Side-chain changes in a nanobody modelled against a ferredoxin domain

The surface covered by the binder consisted of a short stretch of strand, the end of a helix and a long loop near the target's C-terminus, mixing small hydrophobic residues with aspartates. The target was a (2Fe-2S) ferredoxin domain-containing protein from Myxococcota, and the binder a nanobody, numbered here sequentially along its chain. All structures were modelled, and computation alone decided whether a change helped, hurt or left binding as it was.

Target sequence: MPRRHLFVCTNPRASGKPACGPRGGDALAAAVQNLLIARGATDVLVTTCGCLGPCFDGPNAVVYPDAIWYAALEVSDAAGLVEHLIDGTPLAAKIADAPGTGSGS

Starting nanobody: QVKLEESGGGLVQAGRSLRLSCAASEHFSNIILMGWFRQAPGKERESVAVILWSTGKTSYADSVKGRFTISRDNAKKTLYLQMNSLKPEDTAVYYCAAKGEESPYRFSWGQGTQVTVSS

Modelled complex:
């Protein structure tokens, strides 16, 4: 099992708006993966996935096992997400409640 | 039921310091993350500083980096924010927030403590 695992929402239906260029979540996930390769990180993963819940302000993402959710991510956030994955340093500016569980209920 | 109690807010002159404290109740058995957030009148709540409990790693908003220091006491489940070189722009209600393993999907919030920085 990886030490930490980032799941990035790339559901076209849920995130049809580009967040950071043409594909949003896919571009973010690719940027994270490229940085992990450059850092030689082999014990952490990034995975694109479908719906993580209501994704109105995507891209949304979550890091496990920490269960730290992020919202309104941009490609420029990739470096901060990599620091969370490798070092456990959270990306303070983008931390959010899990989709569909916040005070919006 | 998680309870968070903030203290240490007040009125201070620009350039001075304040230290905020936040105590988590003993029902908060396994903290995942704690942090400080703030909300100025008419603005959205923003993160100020956070600690991931398992690693002790911290992260800060750019606007406070170098001036504010977040720290913790694991045994007391208490979070601190040392705020140095305060500016009028730091005026806000400061909230303590935490996530525990018992409720990992959303933050629990304190009632907030007012910090007012006069020029």
């Amino acid at each position: 099992m990886p030490r930490r695992h980032l799941f990035v929402c790339t559901n076209p239906r849920a995130s049809g708006k580009p967040a950071c260029g043409p594909r949003g979540g896919d571009a973010l996930a690719a940027a994270v993966q490229n940085l992990l390769i450059a850092r030689g990180a082999t014990d952490v993963l990034v995975t694109t996935c479908g719906c993580l819940g209501p994704c109105f302000d995507g891209p949304n993402a979550v890091v496990y096992p920490d269960a730290i959710w992020y919202a309104a991510l941009e490609v420029s956030d990739a470096a901060g997400l990599v620091e969370h994955l490798i070092d456990g340093t959270p990306l303070a500016a983008k931390i959010a409640d899990a989709p569909g569980t916040g005070s919006g209920s | 039921q998680v309870k968070l109690e903030e203290s240490g807010g007040g009125l201070v002159q620009a350039g001075r310091s304040l230290r905020l404290s936040c105590a988590a109740s003993e029902h908060f058995s396994n903290i995942i993350l704690m942090g400080w957030f703030r909300q100025a009148p008419g603005k959205e709540r923003e993160s100020v500083a956070v600690i991931l409990w398992s690693t002790g790693k911290t992260s800060y908003a750019d606007s406070v980096k170098g001036r504010f220091t977040i720290s913790r006491d694991n045994a007391k489940k208490t979070l601190y924010l040392q705020m140095n070189s305060l500016k009028p722009e730091d005026t806000a209600v400061y909230y303590c927030a935490a996530k525990g393993e018992e409720s990992p999907y959303r933050f629990s919030w304190g009632q907030g403590t007012q910090v007012t920085v006069s020029s």

Initially, the binder's L33, V50 and L52 lay around target P90, its K57 formed a salt bridge with target D87, and its CDR3 ran along target I95 to T101. Each design was made by changing the incumbent, the best design so far, and was compared with it.

L33V, in CDR1, ranked better than the start and became the incumbent. Leucine had rested on target I68 and P90, whereas the shorter valine kept only I68. Framework F37 also replaced the binder's V50 against target I95, so the smaller side chain may have let the hydrophobic surfaces settle together.

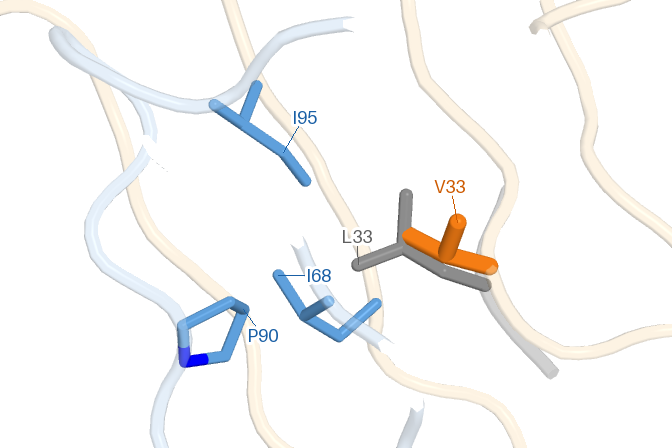
L33V near target I68, P90 and I95, with the old side chain gray, the new one orange and target residues blue. Here and below, any dashes link polar atoms that lie close in one sampled model; some don't hold up in repeat predictions, and the text doesn't count them.

I32R, also in CDR1, ranked far worse. Isoleucine had grazed target D66 and I68; arginine only skimmed P65, D66 and A67, and the binder's F37 lost target I95. With no salt bridge to D66, the new charge apparently brought nothing in return.

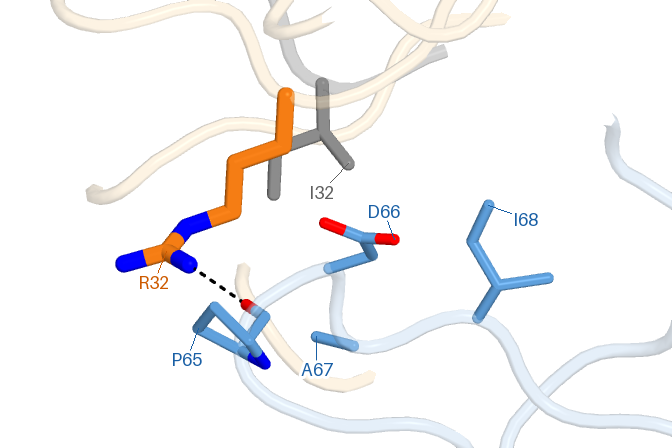
I32R beside target P65, D66, A67 and I68.

With P104V in CDR3, predicted affinity was lower. Valine added a faint contact with target W69 to proline's marginal one with A67, and the binder's Y105 also reached W69. These gains did not explain the decline, which may reflect the loss of proline's restraint on the loop.

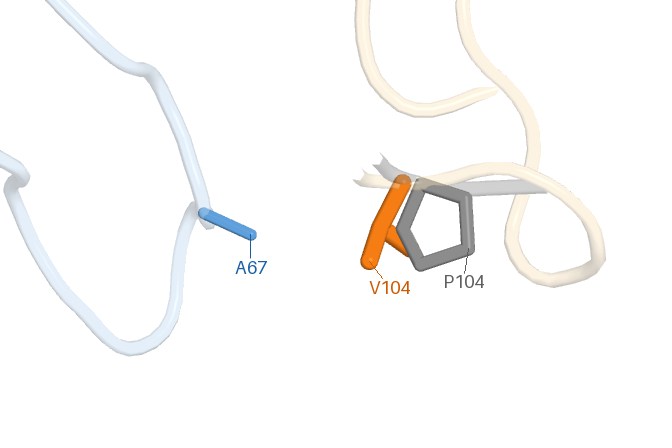
P104V near target A67.

S54E+F107M greatly underperformed in silico, and the complex could not be modelled reliably. S54 in CDR2 had sat at the edge of target D66, while F107 in CDR3 had covered I95 and A96 and made a backbone hydrogen bond to D97. Either a new acid near an aspartate or removal of the ring could have been responsible.

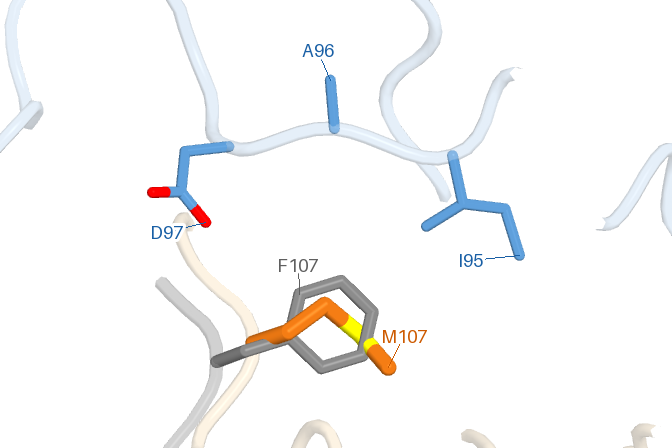
F107M with target I95, A96 and D97.

G56D ranked about level with the incumbent and was not retained. Neither residue at this CDR2 position made a persistent target contact, which probably explains why the charge was tolerated.

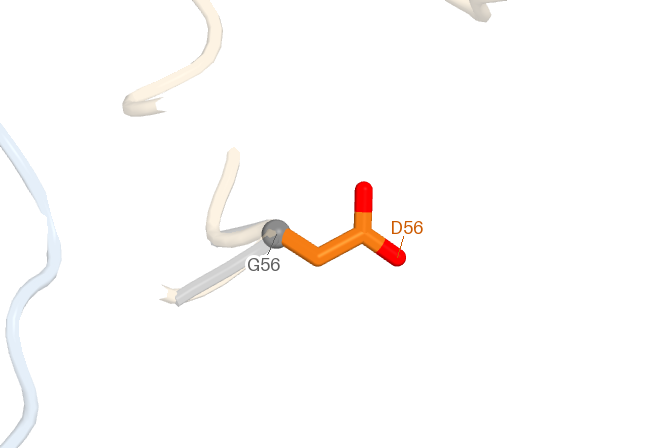
G56D, with no target residue near enough to draw.

L52M+R106K outperformed the incumbent in silico and replaced it. In CDR2, methionine kept leucine's contacts with target D66, I68 and P90 but released G88; in CDR3, lysine lay against target D97 and T101 as arginine had. The binder's Y105 gained target W69, while T55 lost a hydrogen bond to target G88 and K57 left target T89. Flexible methionine may have fitted the patch more easily, but neither change was tested alone.

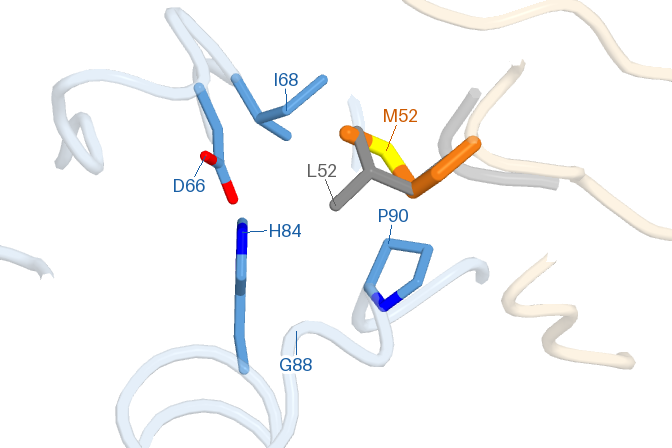
L52M among target D66, I68, H84, G88 and P90.

Predicted affinity was much lower for S59Y+K106Q, which had no dependable placement on the target. S59 in CDR2 had hydrogen-bonded to the backbone of target P90 and A92, a close approach that tyrosine probably could not make. Glutamine also removed a positive charge beside target D97, so the cause remained ambiguous.

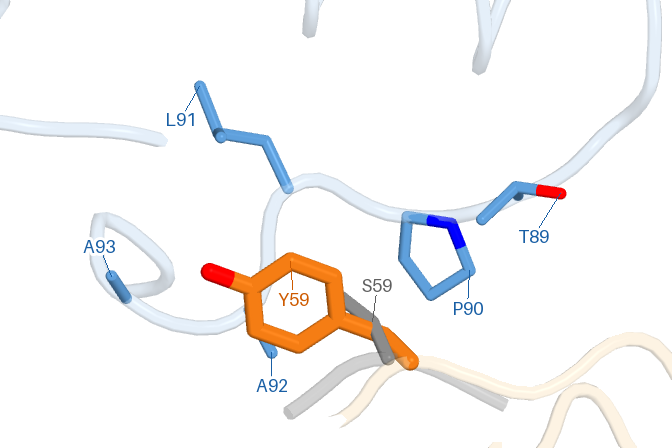
S59Y alongside target T89, P90, L91, A92 and A93.

P104F ranked far worse. Like proline, phenylalanine only brushed target A67 and W69, so the contacts offered no explanation. Together with the valine result, this suggested that proline mattered for the shape of CDR3.

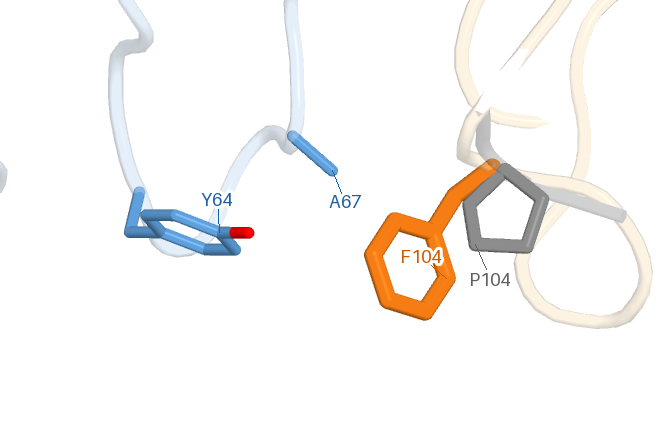
P104F near target Y64 and A67.

T58S+S103Y had higher predicted affinity and was carried forward. Position 58 in CDR2 remained at the fringe of target T89, and position 103 in CDR3, previously without a stable contact, now grazed target T101. The binder's S59 lay less snugly against target P90 and A92 but kept its hydrogen bonds. These small differences neither explained the gain nor singled out either change.

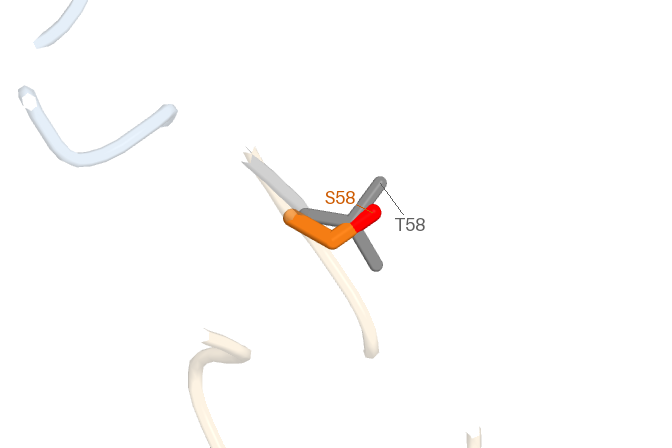
T58S, with no target residue within drawing range.

V50Y+S58G, both in CDR2, underperformed badly in silico and left the binding mode unresolved. V50 had fitted against target P90 and A92, whereas S58 had scarcely met T89. Tyrosine may have crowded the former site, although glycine could also have loosened the binder's backbone.

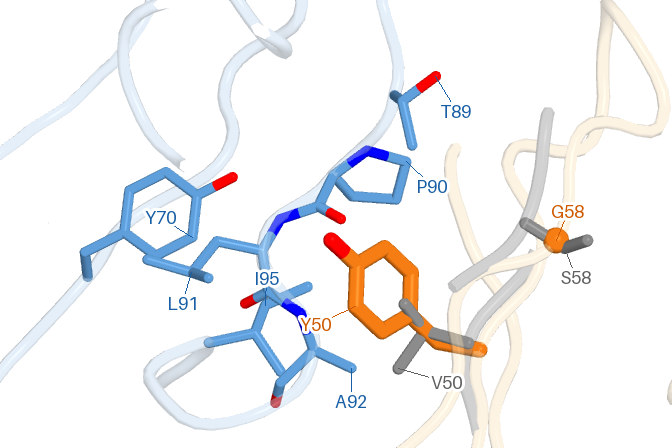
V50Y+S58G laid onto the earlier design's pose, with target Y70, T89, P90, L91, A92 and I95.

M52R+F107W ranked worse, and the binder shifted on the target. Arginine traded methionine's hydrophobic contacts with target I68 and P90 for a salt bridge to D66 and a hydrogen bond to the G88 backbone, but came near the positively charged target R4. Tryptophan lay on target I68 instead of I95 and A96, losing the bond to D97, and the binder's Y105 detached from target A98. New contacts elsewhere, including the binder's V33 with target P90, apparently did not compensate.

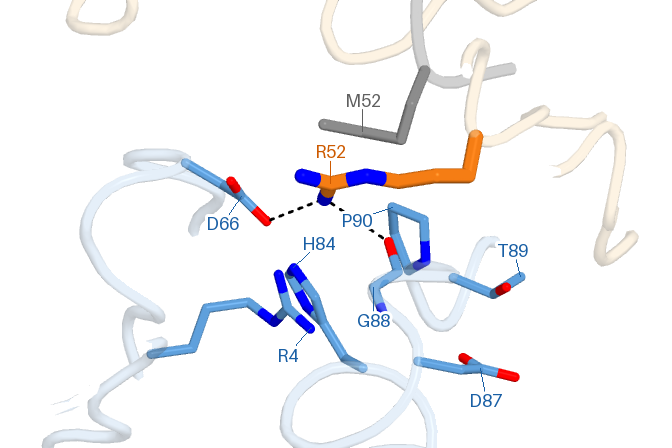
M52R among target R4, D66, H84, D87, G88, T89 and P90.

Y105I lowered predicted affinity. Isoleucine preserved the main-chain hydrogen bond and contact with target A98 and reached T101, but lacked tyrosine's contact with W69. A large aromatic side chain seemed better able to span from that tryptophan to the target loop.

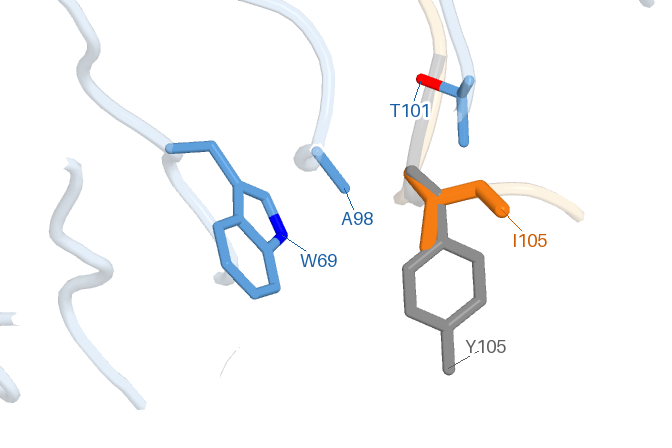
Y105I with target W69, A98 and T101.

I32H+K99W ranked far worse, with no trustworthy model of the complex. I32 had been peripheral to target D66, A67 and I68, while K99 in CDR3 had hydrogen-bonded to the A67 backbone. Bulky tryptophan was unlikely to reproduce that bond, though histidine may have contributed, since the other replacement of I32 also fared poorly.

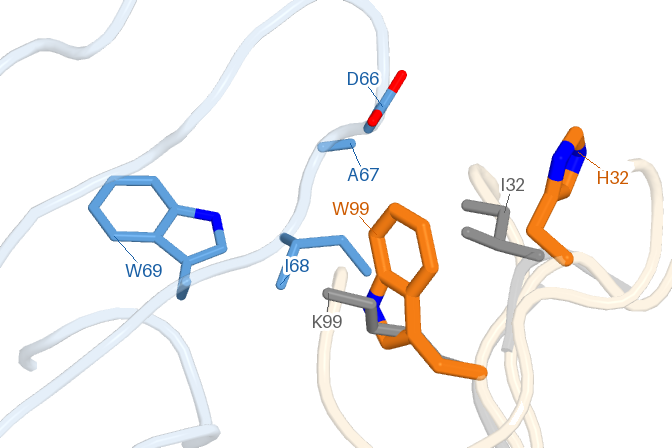
I32H+K99W laid onto the earlier design's pose, with target D66, A67, I68 and W69.

For V33L+M52D, predicted affinity fell steeply and the binder's position became uncertain. Both original residues had contacted target I68, and M52 had also met D66 and P90. Restoring leucine undid an earlier gain, and aspartate plausibly added repulsion from D66 while removing hydrophobic cover.

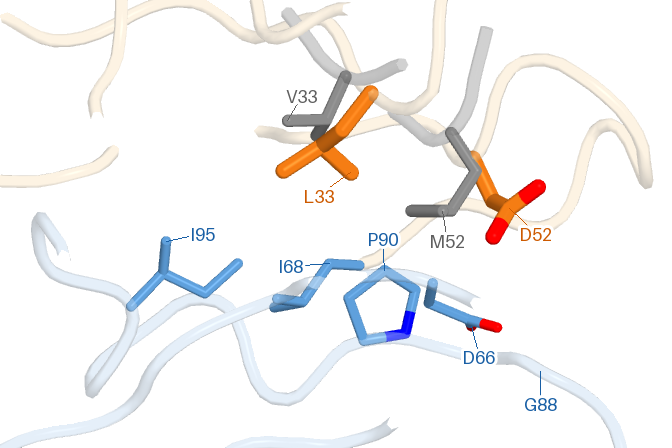
V33L+M52D with target D66, I68, G88, P90 and I95.

S58D left predicted affinity essentially unchanged, and the incumbent stayed. Aspartate, like serine, made only glancing contact with target T89, so the position was probably exposed enough to accept a charge. The binder's S59 regained its close fit against target P90 and A92 without evident benefit.

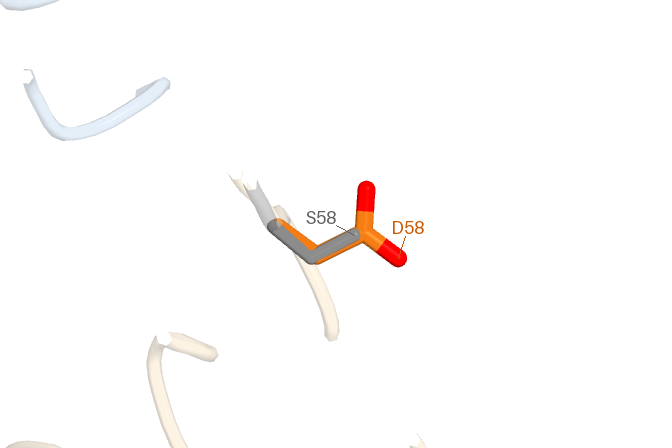
S58D, with no target residue close enough to show.

S59I underperformed severely in silico, yielding no credible bound arrangement. Isoleucine has no hydroxyl to continue serine's hydrogen bonds to the backbone of target P90 and A92, and it is bulkier. This single change supported the inference that the site favored a small polar residue.

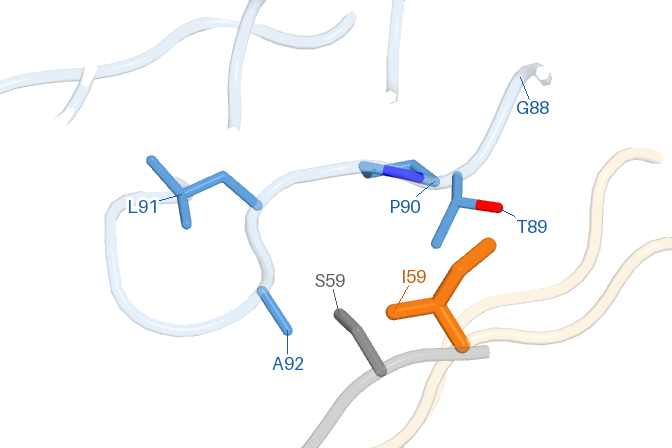
S59I beside target G88, T89, P90, L91 and A92.

Y105F+F107L ranked far worse. The backbone hydrogen bonds to target A98 and D97 survived, but F105 lacked the contact with target W69, and L107 those with I95 and A96. The binder's V50 also replaced F37 against target I95. Backbone bonding thus appeared insufficient without the side-chain contacts.

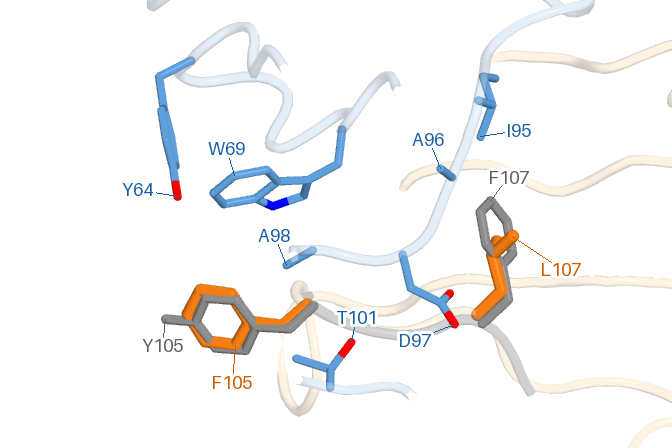
Y105F+F107L with target Y64, W69, I95, A96, D97, A98 and T101.

M52R+Y105R gave much lower predicted affinity and a displaced binder. R52 again left target I68 and P90, bonding to D66 and G88 close to R4. R105 gave up target W69 and A98 for a slight contact with A67, and the binder's K106 lost target D97 and its bond to T101. The salt bridge again seemed a poor exchange for hydrophobic contact.

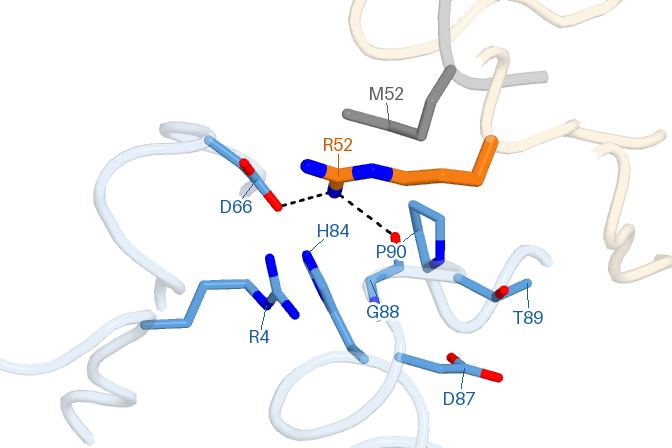
M52R with target R4, D66, H84, D87, G88, T89 and P90.

V50S+F107N ranked far worse and could not be placed with confidence. Polar side chains replaced those covering target P90 and A92, and I95 and A96, respectively. Both changes probably weakened hydrophobic contact, although their shares could not be separated.

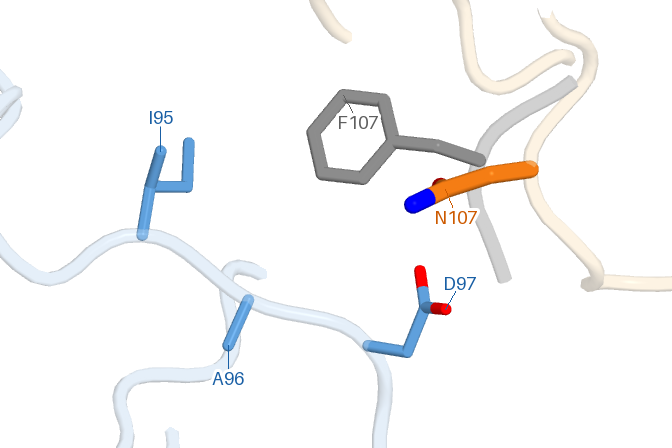
F107N laid onto the earlier design's pose, with target I95, A96 and D97.

The best design overall carried L33V+L52M+T58S+S103Y+R106K. It ranked far better than the start, and its interface was predicted with confidence.

Final nanobody: QVKLEESGGGLVQAGRSLRLSCAASEHFSNIIVMGWFRQAPGKERESVAVIMWSTGKSSYADSVKGRFTISRDNAKKTLYLQMNSLKPEDTAVYYCAAKGEEYPYKFSWGQGTQVTVSS

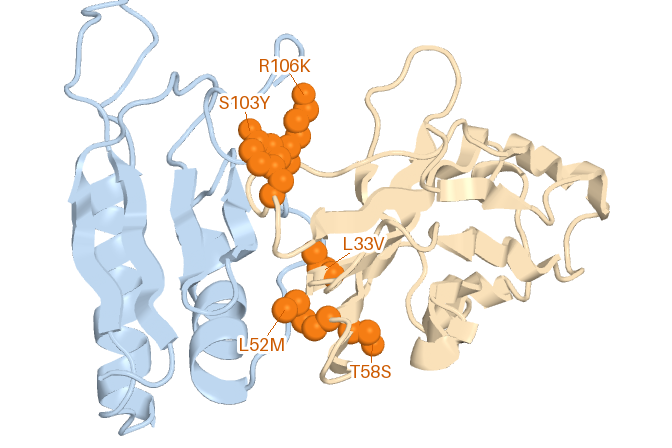
The final complex, with the target pale blue, the binder pale orange and side chains differing from the start as orange spheres.

Overall, the predictions favored modestly sized hydrophobic side chains over target I68, P90 and A92, supplied by the binder's V33, V50 and M52. They favored aromatic residues farther along, with F37 and F107 on target I95 and Y105 between target W69 and A98, although F107 was never changed alone. Polar contacts were largely directed at the target backbone, from S59 to target P90 and A92, from S47 to target A92, from K99 to target A67, and from the CDR3 main chain to target D97 and A98. The binder's lysines 57 and 106 lay beside target D87 and D97, and its positions 56 and 58 tolerated aspartate. The predictions argued against replacing the binder's I32, S59 or P104 and against isoleucine at 105. Less directly, from paired changes, they disfavored charge at 52, bulky or polar residues at 50, and any of the tested substitutes for K99 or F107.